Nanobody variants against a YbgC/FadM family acyl-CoA thioesterase

The target is a YbgC/FadM family acyl-CoA thioesterase from Cellvibrionales.

Target sequence: MNDFDMKARVYIEDTDAGGIVYYANYLRFMERARTEFFRRLGYLKPALFNGFQFVVRDVSVRYLKPAFLDDELSISVALIGVSRFAFEMSQEIHRFDERLVIGFVKSVCVEEKNKRLTKMPNKLFELLQSHTIQ

Starting nanobody, numbered sequentially along the chain: QGQLVESGGGLVQPGGSLRLSCADAGSIFGNGFIAWYRQAPGKERELVARIVGFKYIYYADFVKGRFTISRDNAKSTLYLQMNSLKPEDTAMYYCARLAAVGGVLAMYWGQGTRVTVSA

This is the structural model for those sequences.
């Protein structure tokens, strides 16, 4: 299975006074979907084992249409690139078939204690390579 | 829902150049993932270059600076400028993008344009 989505309901806490999702909250939906992507691969905690973690280096978001209170959203994750130090994901947010948000995320692997760039474990690297979209 | 339509392929001599185009009619410019792939006879399809948004570009190692991926927002068109072409570049070239089907991103392909590099 090369692709993944997470479902989420828009609750009142996600919206602003106008009843639409506050633009920054789409980043939170995207982050949760990435967390669930790793969980599906057997990584139950996103901060991965043995003293390393992934930190977001780059994020890009294009807002096409608003999401409204009580919408059911689909937040996709497609792994589009992997190196020993980083991964890149394409993410989209949909309401049914309607595209609302287009996103890109690059995360880098760092040592947990000192935040220096480090290589991810070889087994994880190979696992991510095997799930990179072809 | 747009349709991906490739063009610009043809026969060219070694060392020559071609510019491939991919029109994505009906698509919103600024798609998340758009790419060129190629498939030589008897070989598996392989990534040539991809772009996400305007600045996240990747080239396969065999490109070695010879090709440039770009896009034109006004025309909703993806380009591949191919210079210093070699016989090994002979292949069917496909435009691809991610599209959502039931909330899951999947690859959507054009029909391809043929590039032949020979004397």
């Amino acid at each position: 299975m090369n692709d993944f989505d997470m479902k989420a309901r828009v609750y009142i806490e996600d919206t602003d006074a106008g009843g639409i999702v506050y633009y920054a909250n789409y980043l939170r939906f995207m982050e949760r979907a990435r967390t669930e992507f790793f969980r599906r691969l057997g990584y139950l905690k996103p901060a991965l084992f043995n003293g390393f973690q992934f930190v977001v280096r780059d994020v890009s978001v294009r807002y096409l249409k608003p999401a409204f209170l009580d919408d059911e959203l689909s937040i996709s994750v497609a792994l589009i690139g992997v190196s020993r130090f980083a991964f890149e994901m394409s993410q989209e947010i949909h309401r049914f078939d309607e595209r609302l948000v287009i996103g890109f995320v690059k995360s880098v692997c760092v040592e947990e204690k000192n935040k220096r760039l480090t290589k991810m474990p070889n087994k994880l690297f190979e696992l991510l390579q095997s799930h990179t979209i072809q | 829902q747009g349709q991906l339509v490739e063009s610009g392929g043809g026969l060219v001599q070694p060392g020559g150049s071609l510019r491939l185009s991919c029109a994505d009619a009906g698509s919103i410019f600024g798609n998340g993932f758009i790419a060129w792939y190629r498939q030589a006879p008897g070989k598996e399809r392989e990534l040539v270059a991809r772009i996400v948004g305007f600045k996240y570009i990747y080239y396969a190692d065999f490109v070695k600076g010879r090709f440039t991926i770009s896009r034109d927002n006004a025309k909703s068109t993806l380009y591949l400028q191919m210079n210093s072409l070699k016989p090994e570049d002979t292949a069917m070239y496909y435009c691809a993008r991610l599209a959502a089907v039931g909330g899951v991103l999947a690859m959507y392909w054009g029909q391809g344009t043929r590039v032949t590099v020979s004397a």

The structures and binding effects described here may be plausible, but all are computed and none is measured.

Trial 1 is A100K, and the change is predicted to hurt binding badly. In the starting design, this CDR3 alanine rests against target H94, while the lysine variant has no reliable bound structure. A long, charged side chain is probably a poor fit where a methyl group meets the histidine.

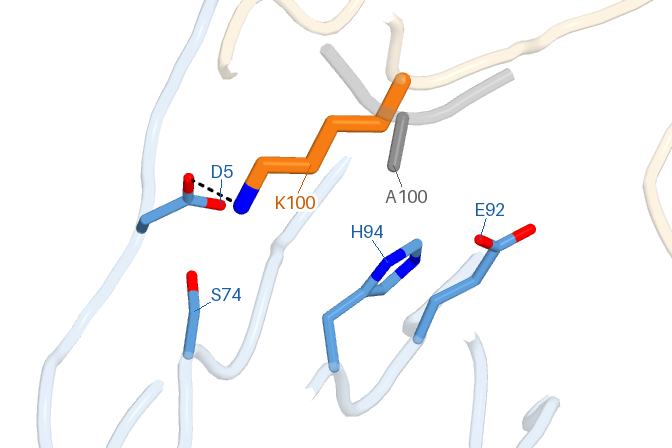
A100K near target D5, S74, E92 and H94, with the old side chain in gray, the new one in orange and target residues in blue. Only one of the repeated predictions is pictured each time, with dashes for its possible hydrogen bonds; a bond that most other predictions lack is treated as absent in the text.

Trial 2, Y56W, has higher predicted affinity than the starting design. Both tyrosine and tryptophan at this CDR2 position lie against target strand residues D58, S60 and F104, so the larger ring may simply cover the same patch more fully. Elsewhere, binder W109 gains a contact with target Q134. Y56W is carried forward.

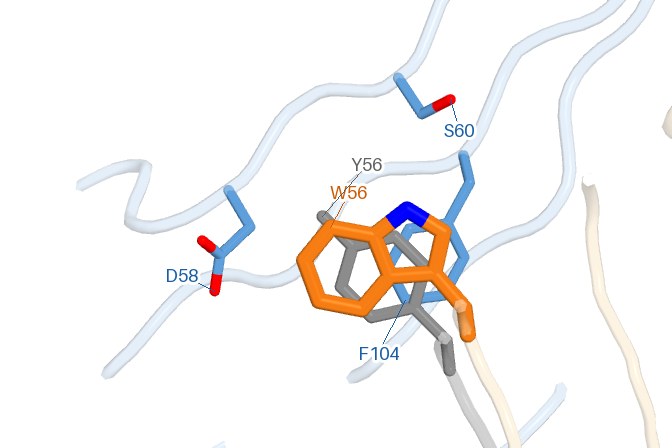
Y56W beside target D58, S60 and F104.

Trial 3 is F54D+W56Y+A100S, which the model says likely binds far more weakly than the best design so far. It puts a negative charge where CDR2 F54 grazes target R62, restores the less favored tyrosine at 56, and adds a hydroxyl beside target H94. No dependable complex emerges. The reversal plausibly costs something, given trial 2, but the other mutations cannot be judged separately.

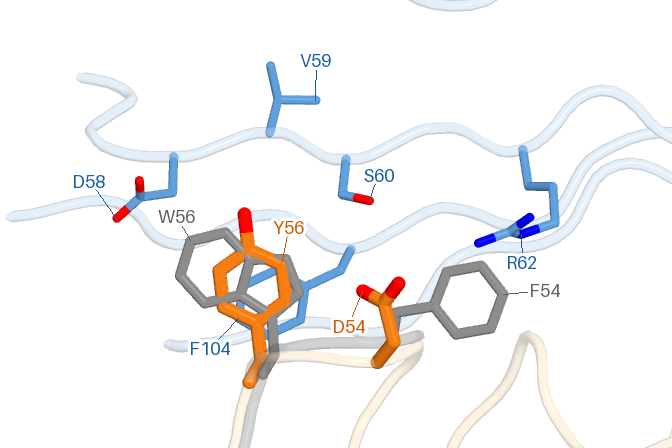
W56Y and F54D with target D58, S60, R62 and F104.

In trial 4, the L105Q variant, computed affinity declines steeply. CDR3 L105 lies across target strand residues S76, A78 and E92, and with glutamine the binder's placement becomes uncertain. Despite its polar members, this patch seems to prefer a nonpolar partner, perhaps because an amide would shed water there without finding good hydrogen bonds.

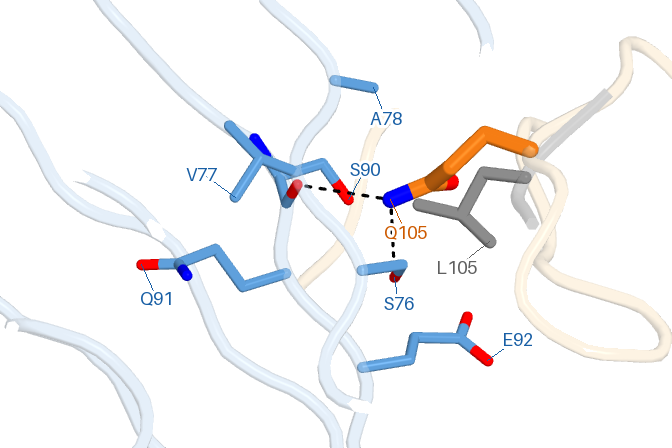
L105Q among target S76, A78, S90 and E92.

With G32Y in trial 5, the binder is expected to grip the target far less well. This CDR1 glycine only brushes target I102, yet the tyrosine variant finds no convincing way to dock. There may be no room for a ring, or the loop may need glycine's backbone freedom.

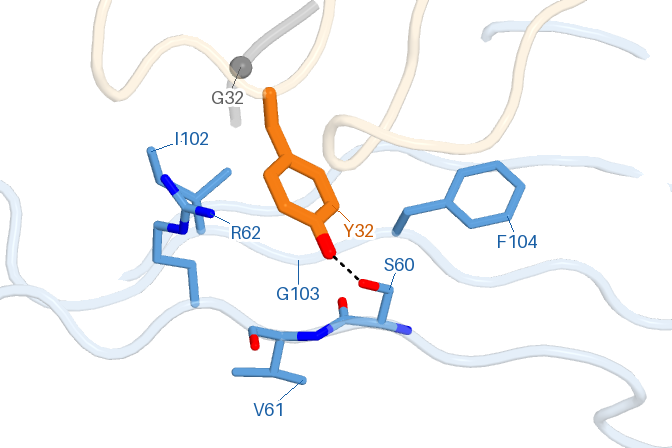
G32Y near target S60, R62, I102 and F104.

Trial 6, G32I+W56V+M107S, seems to do great harm to predicted binding. It adds a branched side chain near target I102, shrinks the cover over target D58, S60 and F104, and replaces the CDR3 methionine against target I133 and Q134 with a small polar residue. Crowding and lost packing could both contribute, but there is no trustworthy structure, and no mutation is isolated.

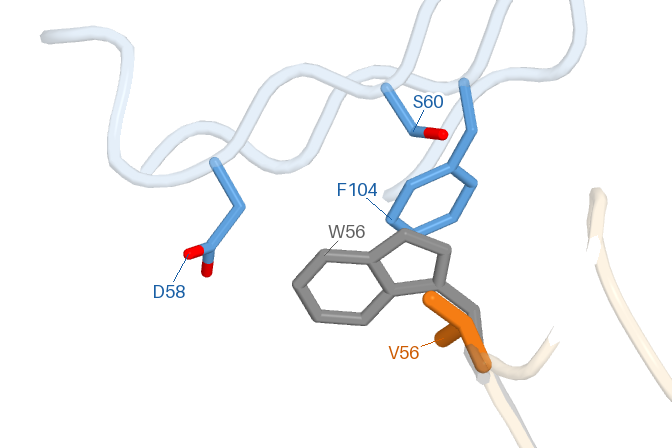
W56V with target D58, S60 and F104, the variant laid onto the earlier design's pose.

Trial 7, F33P, has far lower predicted affinity than the best design so far. CDR1 F33 makes a hydrophobic contact with target I80, and the proline variant cannot be placed with any certainty. Proline removes the aromatic ring and also constrains the backbone, either of which could explain the loss.

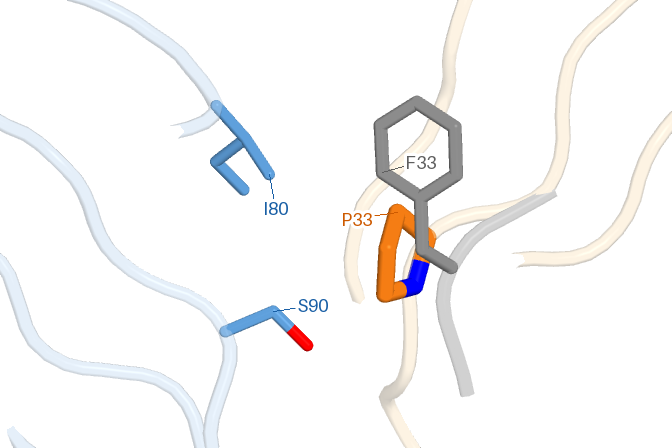
F33P beside target I80 and S90.

Trial 8 is F33W+F54D+A106Y, and by the model's account it likely diminishes binding a great deal. The ring against target I80 grows, aspartate replaces the phenylalanine near target R62, and CDR3 A106, which has no consistent target contact, becomes tyrosine. The bound arrangement is unresolved. Tryptophan might be too bulky at 33, though this combination cannot establish that.

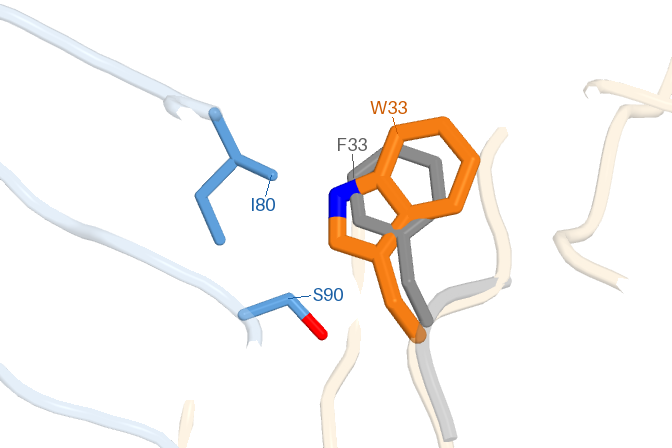
F33W with target I80 and S90, the variant superimposed on the earlier design's pose.

For trial 9, F33W+W56Y+M107L, modelled affinity falls sharply. Tryptophan again replaces the ring at target I80, position 56 returns to tyrosine, and leucine replaces the methionine at target I133 and Q134. No clear binding mode results. Sharing F33W with trial 8 makes that mutation a suspect, but it is never tested alone.

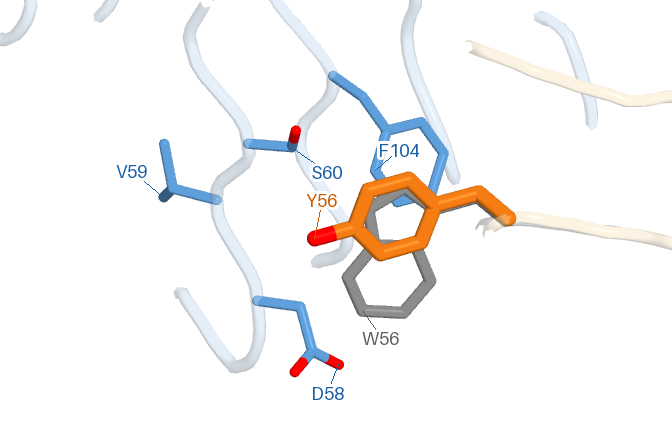
W56Y with target D58, V59, S60 and F104, the variant overlaid on the earlier design's pose.

With F29I+L105P+M107V in trial 10, the predicted hold on the target is much weaker. CDR1 F29 only skims target R99, whereas binder L105 covers target S76, A78 and E92, and binder M107 meets target I133 and Q134. The new contacts cannot be read reliably. Losing the leucine fits trial 4, and proline could distort CDR3, but the other mutations may share the blame.

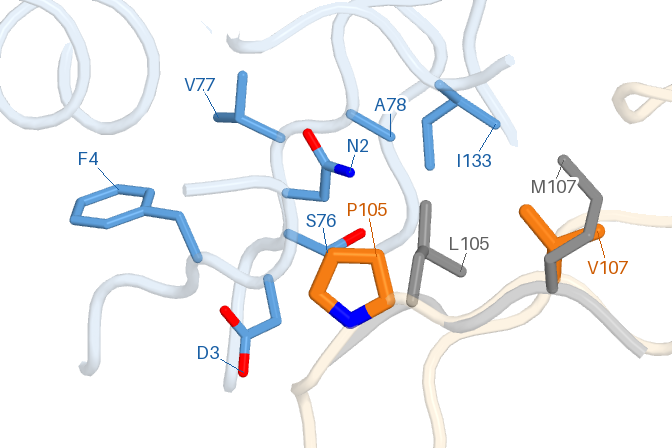
L105P and M107V near target D3, S76, A78 and I133.

Trial 11, V52M, appears to hurt predicted binding. CDR2 V52 sits against target F104, and methionine keeps that contact while also reaching target S90. The contacts alone do not explain the decline. Possibly a compact valine fits this spot with less strain than a long, flexible chain.

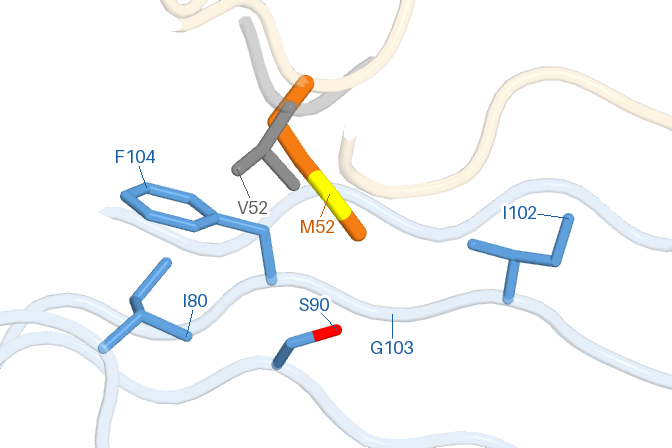
V52M among target I80, S90, I102 and F104.

Trial 12, R50Q, gives much lower computed affinity than the best design so far, which still carries only Y56W. CDR2 R50 forms a salt bridge with target E88, and the glutamine variant has no well-defined position on the target. Glutamine is shorter and neutral, so loss of the charge pair is the likely cause.

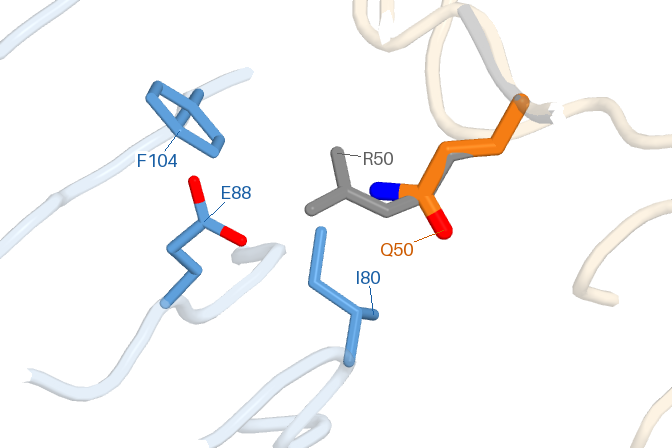
R50Q with target I80, E88 and F104, the variant laid onto the earlier design's pose.

Trial 13 is G53M, which according to the model likely enhances binding greatly. This CDR2 glycine has no lasting target contact, but methionine settles against target S60, V61, I102, G103 and F104. It probably fills open space over the strands, where target G103 has no side chain to obstruct it.

Other binder residues adjust too. The G30 backbone hydrogen-bonds to target R99, R50 hydrogen-bonds to the backbone of target I80, and F54 meets target I102. Binder W56 loses its contact with target D58, and binder R97 is no longer close to target R99, which may ease repulsion. G53M is carried forward with Y56W.

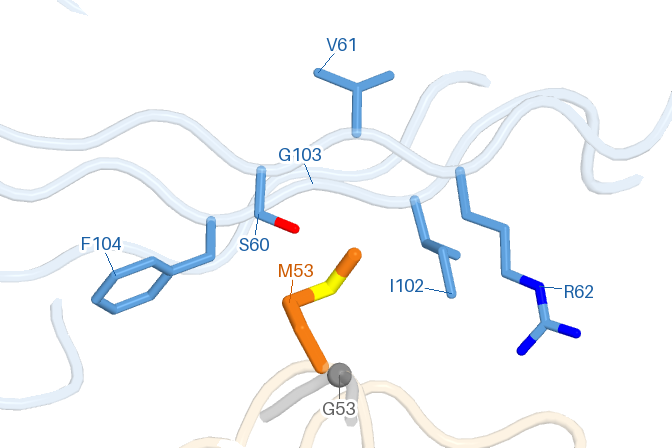
G53M with target S60, V61, R62, I102, G103 and F104.

For trial 14, F54D+A106Y+M107L, predicted affinity improves. Binder F54 lies against target R62 and I102, whereas aspartate only grazes R62, with no salt bridge seen. At 106, an alanine in faint contact with target I133 becomes a tyrosine resting on target loop residues M1 and D3. Leucine at 107 keeps methionine's partners, target I133 and Q134.

Elsewhere, binder R50 trades its hydrogen bond to target I80 for packing, M53 reaches target R62, and W56 regains target D58. Binder G30 loses its hydrogen bond, and L105 loses a contact with target S90. The tyrosine's new contacts are a plausible source of the gain, but no variant isolates them. Each of these mutations also appears in a much poorer variant without M53, so a losing combination need not rule out its members. All three are carried forward.

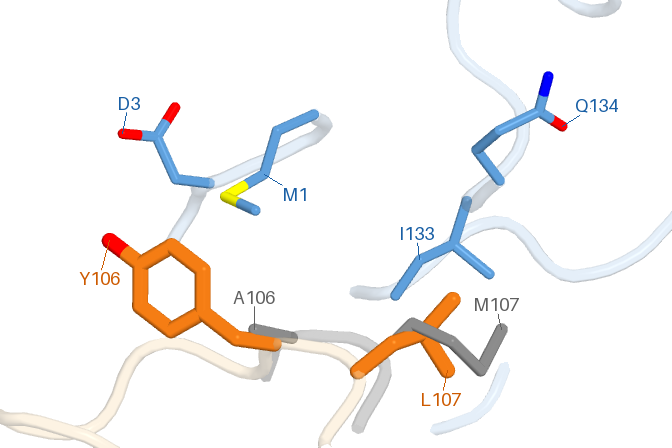
M107L and A106Y beside target M1, D3, I133 and Q134.

With F33D+G103A+V104L in trial 15, the binder is predicted to grip far more weakly than the best design so far. Position 33 exchanges its hydrophobic contact with target I80 for a hydrogen bond to target S90. In CDR3, binder G103 lightly touches target D5, S74 and S76, while alanine there presses against target H94. That histidine gains a hydrogen bond from the backbone of binder G102 but loses binder A100. Leucine at binder position 104 keeps valine's contacts with target D3 and D5 and adds F4. Placing a charge beside nonpolar I80 may outweigh these additions, in keeping with the other replacements of F33, though the CDR3 mutations could also be responsible. None is kept.

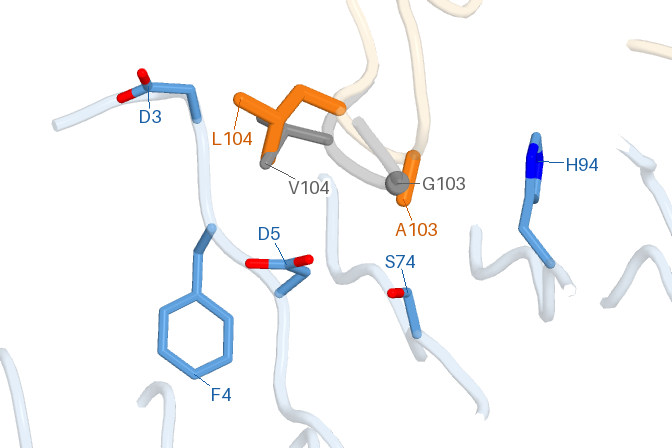
V104L and G103A near target D3, F4, D5, S74 and H94.

The best design overall is that of trial 14, G53M+F54D+Y56W+A106Y+M107L, with a confidently modelled interface and far better predicted binding than the start.

Final sequence: QGQLVESGGGLVQPGGSLRLSCADAGSIFGNGFIAWYRQAPGKERELVARIVMDKWIYYADFVKGRFTISRDNAKSTLYLQMNSLKPEDTAMYYCARLAAVGGVLYLYWGQGTRVTVSA

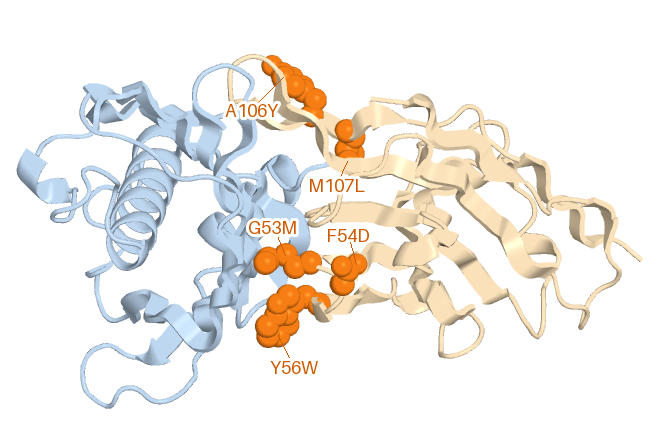
The whole final complex, with the target in pale blue, the binder in pale orange and side chains that differ from the start as orange spheres.

Against this target, the predictions favor well-fitted, mostly nonpolar side chains over the strands, along with a salt bridge from binder R50 to target E88. In CDR2, that means methionine at 53 spanning target S60 to R62, I102 and G103, tryptophan at 56 covering target D58, S60 and F104 and hydrogen-bonding to S60, and compact valine at 52 against target F104. In CDR1, they favor glycine at 32 and phenylalanine at 33 against target I80.

In CDR3, the preferred residues are a small alanine at 100 by target H94 and leucine at 105 over target S76, A78 and E92. Binder V104 and Y106 cover the target's N-terminal end, and L98 and L107 its C-terminal end, though their individual contributions are untested. The predictions argue against bulk at 32, replacing the phenylalanine at 33, neutralizing 50, lengthening 52, a long charged residue at 100, and a polar one at 105.